# Mutating a minibinder against a CaMKII association domain

The target is a protein from the fungal family Chytriomycetaceae, annotated as containing a calcium/calmodulin-dependent protein kinase II (CaMKII) association domain.

Target sequence: MSPQPAQKKQKTDTDTMNAEQQTVLNANKNLLEAAVSGDWATYASLVSPELTCFEAEAGCHLVKGLDFHNDNPVNPVVTFLSVDKTAALVAYCHSEISETRIWTRSSSTSNDWKNVHFQRGSGKL

Our starting point is a 63-residue minibinder with two helices: GLSREEFDRELHRILRDGQEEYERILESSPPPTTPEEAEENRRRRAGLFERFMRALQELAARQ

Predicted structure:
Amino acid sequence: MSPQPAQKKQKTDTDTMNAEQQTVLNANKNLLEAAVSGDWATYASLVSPELTCFEAEAGCHLVKGLDFHNDNPVNPVVTFLSVDKTAALVAYCHSEISETRIWTRSSSTSNDWKNVHFQRGSGKL
Amino acid sequence: GLSREEFDRELHRILRDGQEEYERILESSPPPTTPEEAEENRRRRAGLFERFMRALQELAARQ
């Protein structure tokens, strides 16, 4: 009987990403950059008109201007929610805020990722 | 597993149900006047977030 190794939990950084995971992570990074720079055309092109969101606190959005000085998301996790890789979850931390975004695309071979949901935690996850 | 159409339908149901419950929590949670009220409001939102994430995990597992 072979021994059971340590848990299969994957480290949650970009050095474990494959090419398909990178496409949705890139879309997520483009969305964040568009928001920081006020590029509303790019932002709108990446968001579903039916976007849903959960905020941790009612006032968290009002102070986001200072948080936009931070660079990339820290330790992002990309997980596909569907076998055909047309729905994905991207989770990361940034300036004491945790964010999770759900993305969908029209097919397994397209790059038309749209953000359909995001949620923010109060930080310490 | 689920067809693409069934998966999309279930995903959007989870999102819509989550949003409706989140808005209900906000509407029923007046601004807190004590630290205890603030903590209770946080627990209600955390409970929703946990159930929401579990629903997504269960959907993914049905693939």

The site on the target combines strand residues, including T52, F54, I102, T104, V116 and H117, with loops around E55, L81 to T86, and R105. Every structure and binding outcome here is a computer prediction, with nothing measured. Each round mutates the template, meaning the best design so far, and is judged against it. Mutated positions always belong to the binder.

## Round 1: L15Q, Q19H and Y22T

Q: L15 rests on target V116 and H117. Q19 and Y22 lie against target T52, F54 and E55 and hydrogen-bond to the backbone there. If we make L15Q, Q19H and Y22T, do we lose affinity?

A: Yes, predicted affinity falls sharply, and no reliable pose emerges. Helix 1 probably loses both nonpolar packing and hydrogen bonds, though the blame cannot be divided.

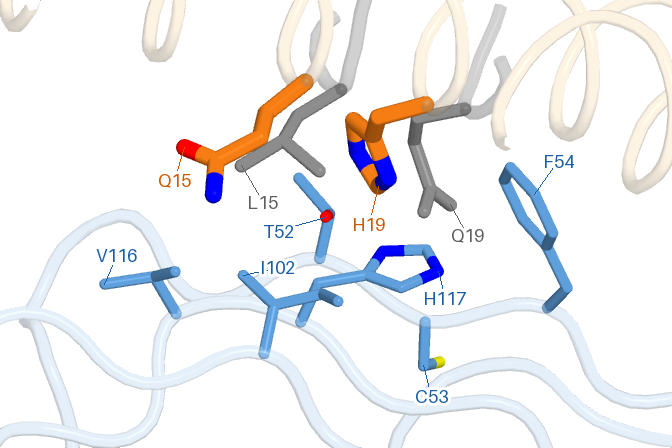
L15Q and Q19H near target T52, C53, V116 and H117, with old side chains gray, new ones orange and target residues blue. Each close-up shows one of several predicted models, with close polar atoms joined by dashes; the text counts only contacts that most of the models share.

## Round 2: A60G

Q: A60, in helix 2, sits against target L81. Is the A60G variant a stronger or weaker binder than the template?

A: Weaker, the prediction says. Glycine only grazes L81, and binder R4 and R45 lose contacts elsewhere. Removing the methyl group likely costs packing and loosens the helix.

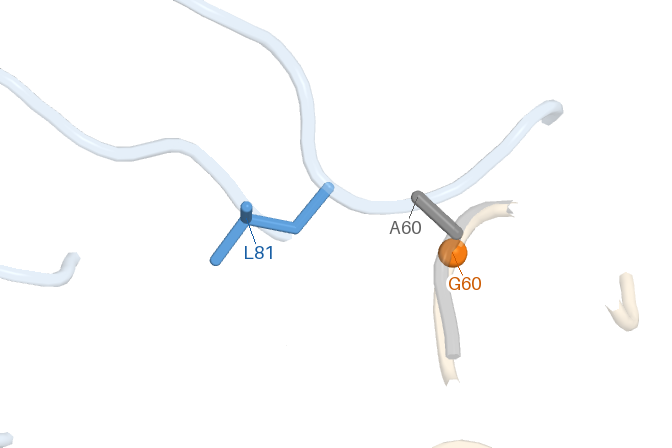
A60G beside target L81.

## Round 3: Q63L

Q: The terminal Q63 lies on target S82 and V83 and hydrogen-bonds to the V83 backbone. If Q63L were made, would binding suffer?

A: Yes, modelled binding would suffer badly, leaving no dependable pose. This loop's backbone seems to need a polar partner, and leucine's side chain cannot hydrogen-bond.

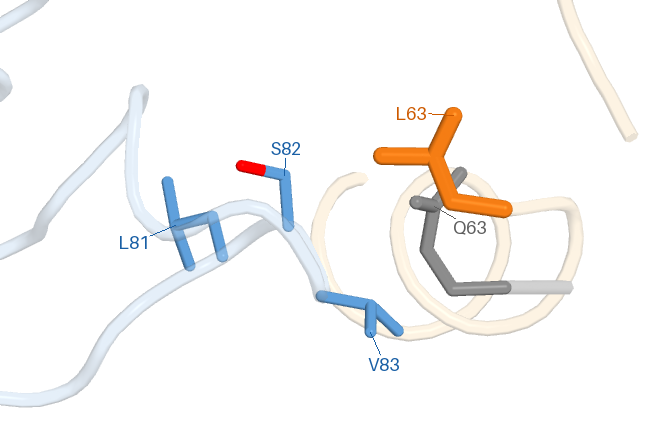
Q63L with target L81, S82 and V83.

## Round 4: F52Y

Q: F52, in helix 2, nestles against target F54 and H117. Is F52Y a gain-of-affinity substitution?

A: No, it greatly reduces predicted affinity, and the binder's placement becomes uncertain. Tyrosine adds only a hydroxyl, which suggests a snug spot with no room or partner for that group.

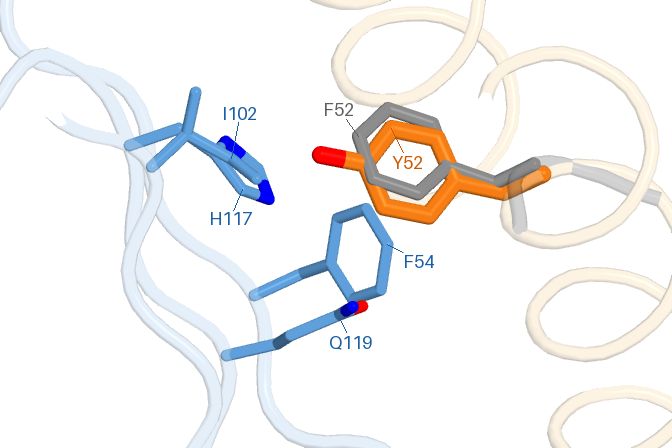
F52Y among target F54, I102, H117 and Q119.

## Round 5: R4S

Q: R4 leans on target T86 and hydrogen-bonds to the backbone of R105 and S106. Which word fits the R4S variant's binding: stronger or weaker?

A: Neither; it is computed to be about equal, and the template stays. Serine hydrogen-bonds to target D84 instead, so one polar arrangement apparently substitutes for another.

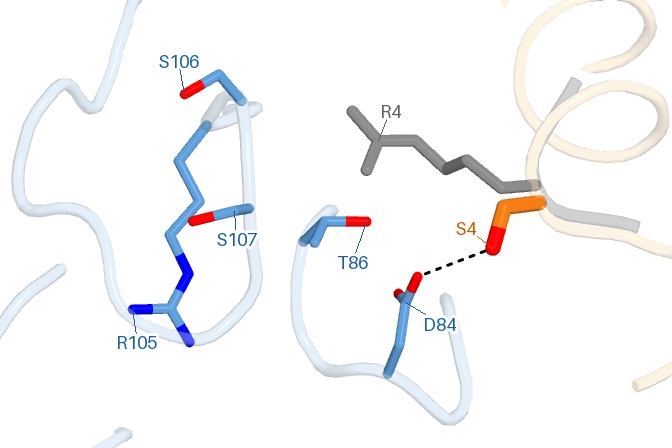
R4S near target D84, T86, R105 and S106.

## Round 6: L11I, Y22L and M53V

Q: L11 brushes target A87 and T104, Y22 covers F54 and E55, and M53 just reaches L89 and Q119. Could L11I, Y22L and M53V weaken the interaction?

A: Yes, they are expected to weaken it severely, with no trustworthy pose. Losing the aromatic ring may matter, as may adding isoleucine and valine, whose branching near the backbone suits helices less well.

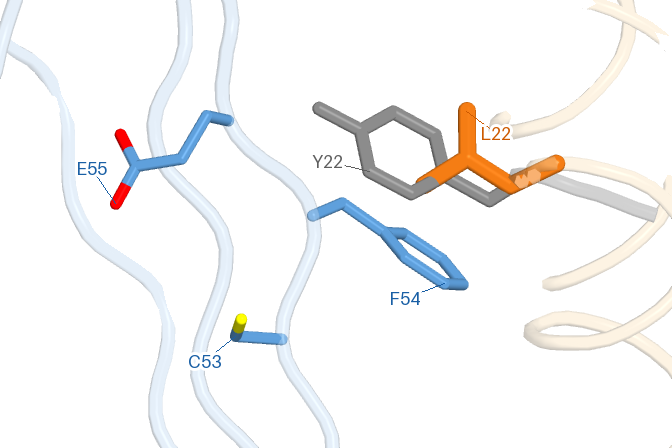
Y22L, overlaid on the template's pose, with target C53, F54 and E55.

## Round 7: R4L, G18M and Q19M

Q: R4 and Q19 both hydrogen-bond to target backbone, while G18 skims target F54. If we make R4L, G18M and Q19M, do we lose affinity?

A: Yes, predicted affinity drops steeply, and the pose is unresolved. The new side chains cannot replace those hydrogen bonds, and methionine at 18 may crowd F54.

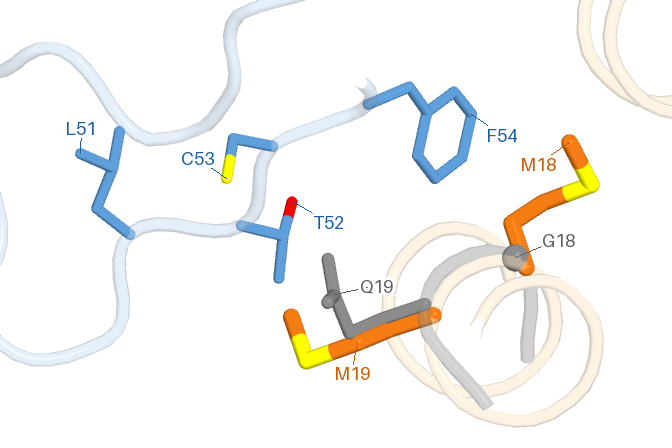
Q19M and G18M, overlaid on the template's pose, with target T52, C53 and F54.

## Round 8: Y22W

Q: Y22 lies over target F54 and E55 and hydrogen-bonds to the E55 backbone. Is Y22W a stronger or weaker binder than the template?

A: Stronger in the prediction, so it becomes the template. Tryptophan gives up the hydrogen bond but covers F54, E55 and also A56. Binder L26 now meets A56 too, while R45 loses its bond there. The broader ring probably gains more in packing than those bonds provided.

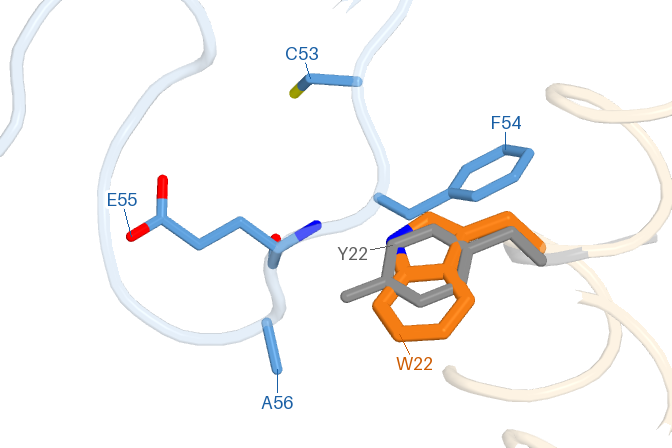
Y22W against target F54, E55 and A56.

## Round 9: H12M and F52M

Q: H12 has slight contact with target E50, and F52 now sits among target F54, I102, H117 and Q119. If H12M and F52M were made, would binding suffer?

A: Yes, computed binding would suffer heavily. M12 still only grazes E50, M52 keeps just F54 and H117, and binder L56 slips off I102. A flexible chain likely fills this space less well than a ring, though H12M may contribute.

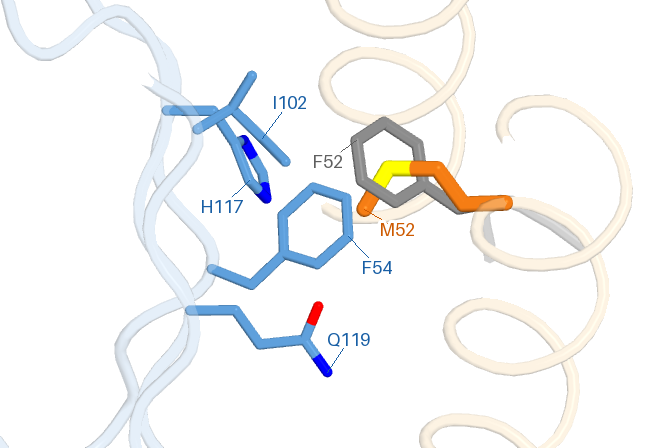
F52M with target F54, I102, H117 and Q119.

## Round 10: R4H and L48H

Q: In this template, R4 hydrogen-bonds to the target's S106 backbone, and L48 rests on target F54. Are R4H and L48H a gain-of-affinity pair?

A: Yes, predicted affinity improves, and both are carried forward. H4 hydrogen-bonds to D84 and T86 and lies against T86, while H48 keeps the F54 contact. Histidine's flat, polar ring may suit both places, but neither mutation is tested alone.

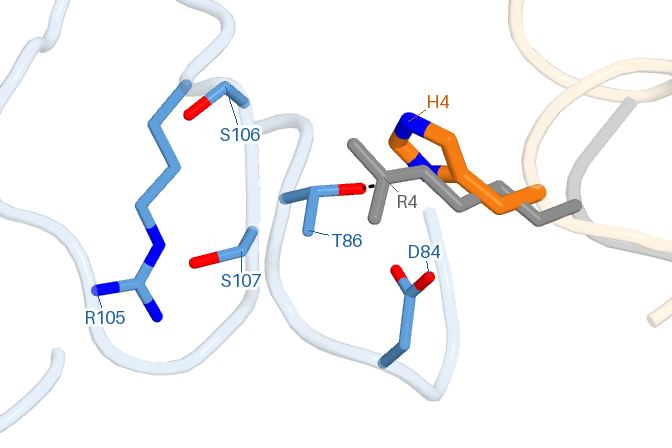
R4H near target D84, T86 and S106.

## Round 11: L15I, Q19L and F52E

Q: L15 contacts target V116 and H117, Q19 bonds to the C53 backbone, and F52 fills the space between F54 and I102. With L15I, Q19L and F52E, is binding stronger or weaker?

A: Far weaker in the model, with no settled pose. Burying a charge at 52 is a plausible cause, as are the lost hydrogen bond and the altered shape at 15.

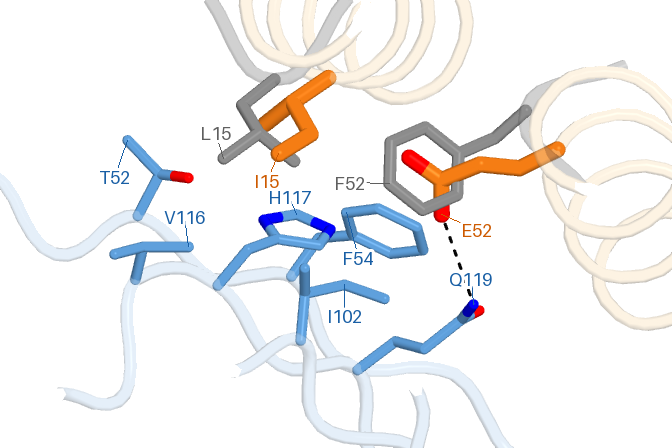
F52E and L15I with target F54, I102, V116 and H117.

## Round 12: L11A

Q: L11, in helix 1, only brushes target A87 and T104. Could L11A weaken the interaction?

A: Yes, the predicted loss is large, and no convincing pose remains. Such light contacts do not explain it. Leucine may brace the binder's own helices or shield the interface from water.

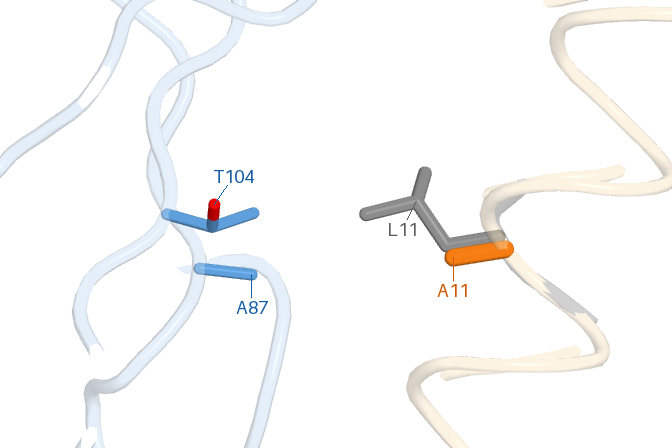
L11A near target A87 and T104.

## Round 13: R45A, H48K and F52L

Q: R45 now has no consistent target contact, H48 lies on target F54, and F52 reaches F54, I102, H117 and Q119. If we make R45A, H48K and F52L, do we lose affinity?

A: Yes, modelled affinity falls a long way. A45 stays clear of the target and K48 keeps F54, but L52 holds only F54 and H117. Binder L56 and A60 lose their packing too. As in round 9, a nonaromatic residue at 52 may leave helix 2 poorly seated.

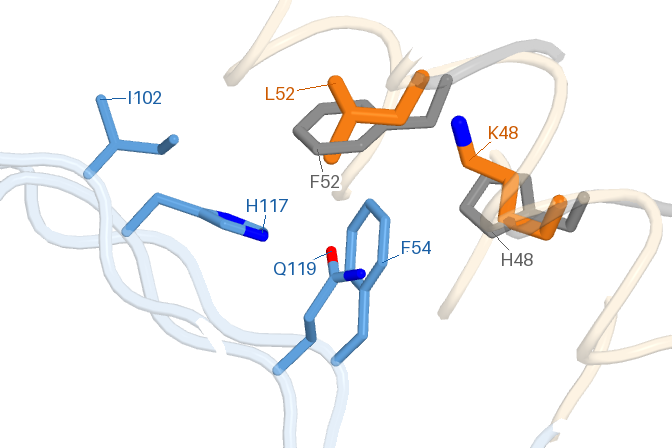
F52L and H48K with target F54, I102, H117 and Q119.

## Round 14: L11M, L26H and H48E

Q: L11 skims target A87 and T104, L26 now only skims E55 and A56, and H48 rests on F54. Do L11M, L26H and H48E make a stronger or weaker binder?

A: A much weaker one, by prediction. M11 settles on T104, but H26 and E48 make no steady target contact, binder W22 leaves E55, and L56 leaves I102. Lost packing around F54 and E55 may outweigh the new contact.

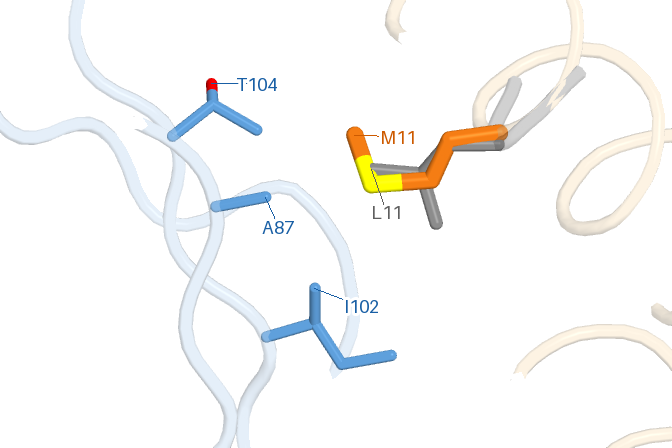
L11M beside target A87, I102 and T104.

## Round 15: G18V and L56R

Q: G18 passes close to target F54, and L56 sits on target I102. If G18V and L56R were made, would binding suffer?

A: Yes, it is expected to suffer greatly, and the pose is unreliable. Arginine brings a charge to a nonpolar contact, and valine may not fit where glycine does.

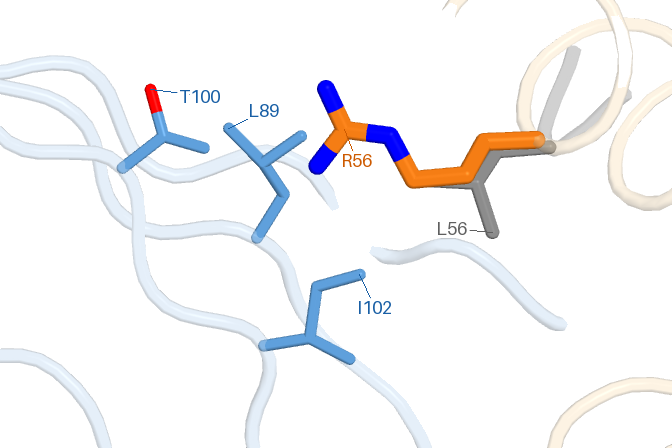
L56R near target L89, T100 and I102.

## Round 16: L15Y and F52K

Q: L15 and F52 share target H117, with L15 also on V116 and F52 also on F54, I102 and Q119. Are L15Y and F52K a gain-of-affinity pair?

A: No, they cut predicted affinity drastically, with no credible pose. Lysine is probably costly to bury, and tyrosine may be too bulky at 15.

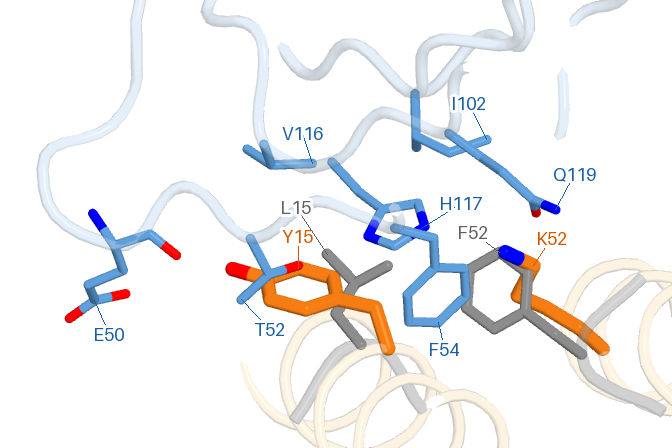
L15Y and F52K with target F54, I102, V116 and H117.

## Round 17: D8M, F49V and A60S

Q: D8 has no consistent target contact, F49 lies against target F54, and A60 against L81. With D8M, F49V and A60S, is binding stronger or weaker?

A: Stronger in the model, and all three join the template. M8 covers T86 and T104, and S60 stays on L81 while adding a hydrogen bond to its backbone. V49 only grazes F54 and Q119. The new contacts plausibly outweigh the lost ring, but the credit cannot be split.

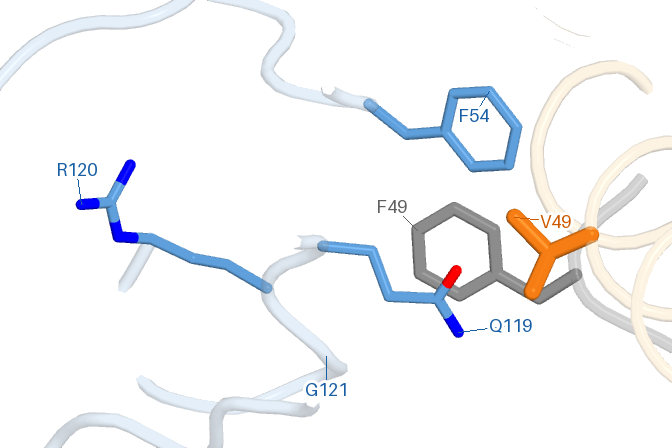
F49V near target F54 and Q119.

## Round 18: L11E

Q: L11 makes only glancing contact with target A87 and T104. Could L11E weaken the interaction?

A: Yes, a large loss is predicted, with no clear pose. Together with L11A, this suggests a sheltered position that needs nonpolar bulk.

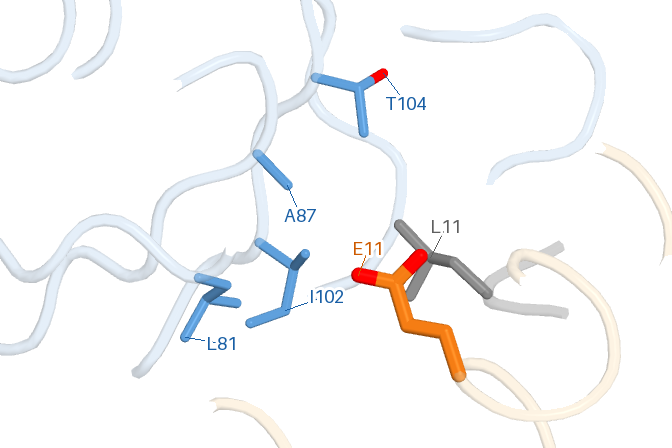
L11E among target L81, A87, I102 and T104.

## What this target wants from a binder

The best design is the round 17 template, carrying R4H, D8M, Y22W, L48H, F49V and A60S. It is predicted to bind far better than the start, with a confidently modelled interface.

Final sequence: GLSHEEFMRELHRILRDGQEEWERILESSPPPTTPEEAEENRRRRAGHVERFMRALQELSARQ

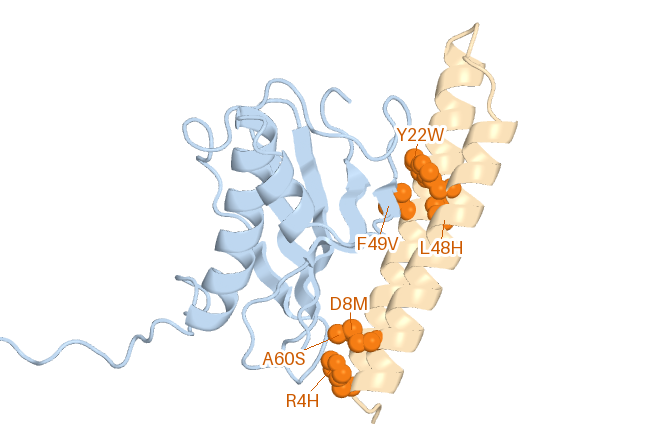
The final complex, with the target pale blue, the binder pale orange and side chains that differ from the start as orange spheres.

The predictions favor a nonpolar center on the target's strands: binder F52 on F54, I102 and H117, L15 on V116 and H117, L56 on I102, and F7 on L81, S82 and A87. They favor tryptophan at 22, over F54 and E55, and leucine at 11 despite its light contact. M8 and H48 add packing in the best design, though each arrives with other mutations.

Around that center, they favor side chains that hydrogen-bond: Q19 to the target's C53 backbone, Q63 to the V83 backbone, S60 to the L81 backbone, and H4 to D84 and T86.

The clearest things to avoid, from single mutations, are tyrosine at 52, alanine or glutamate at 11, leucine at 63 and glycine at 60. Combined mutations also argue, less certainly, against replacing L15 or Q19, enlarging G18, removing the ring at 52, or putting a charge at 52 or 56.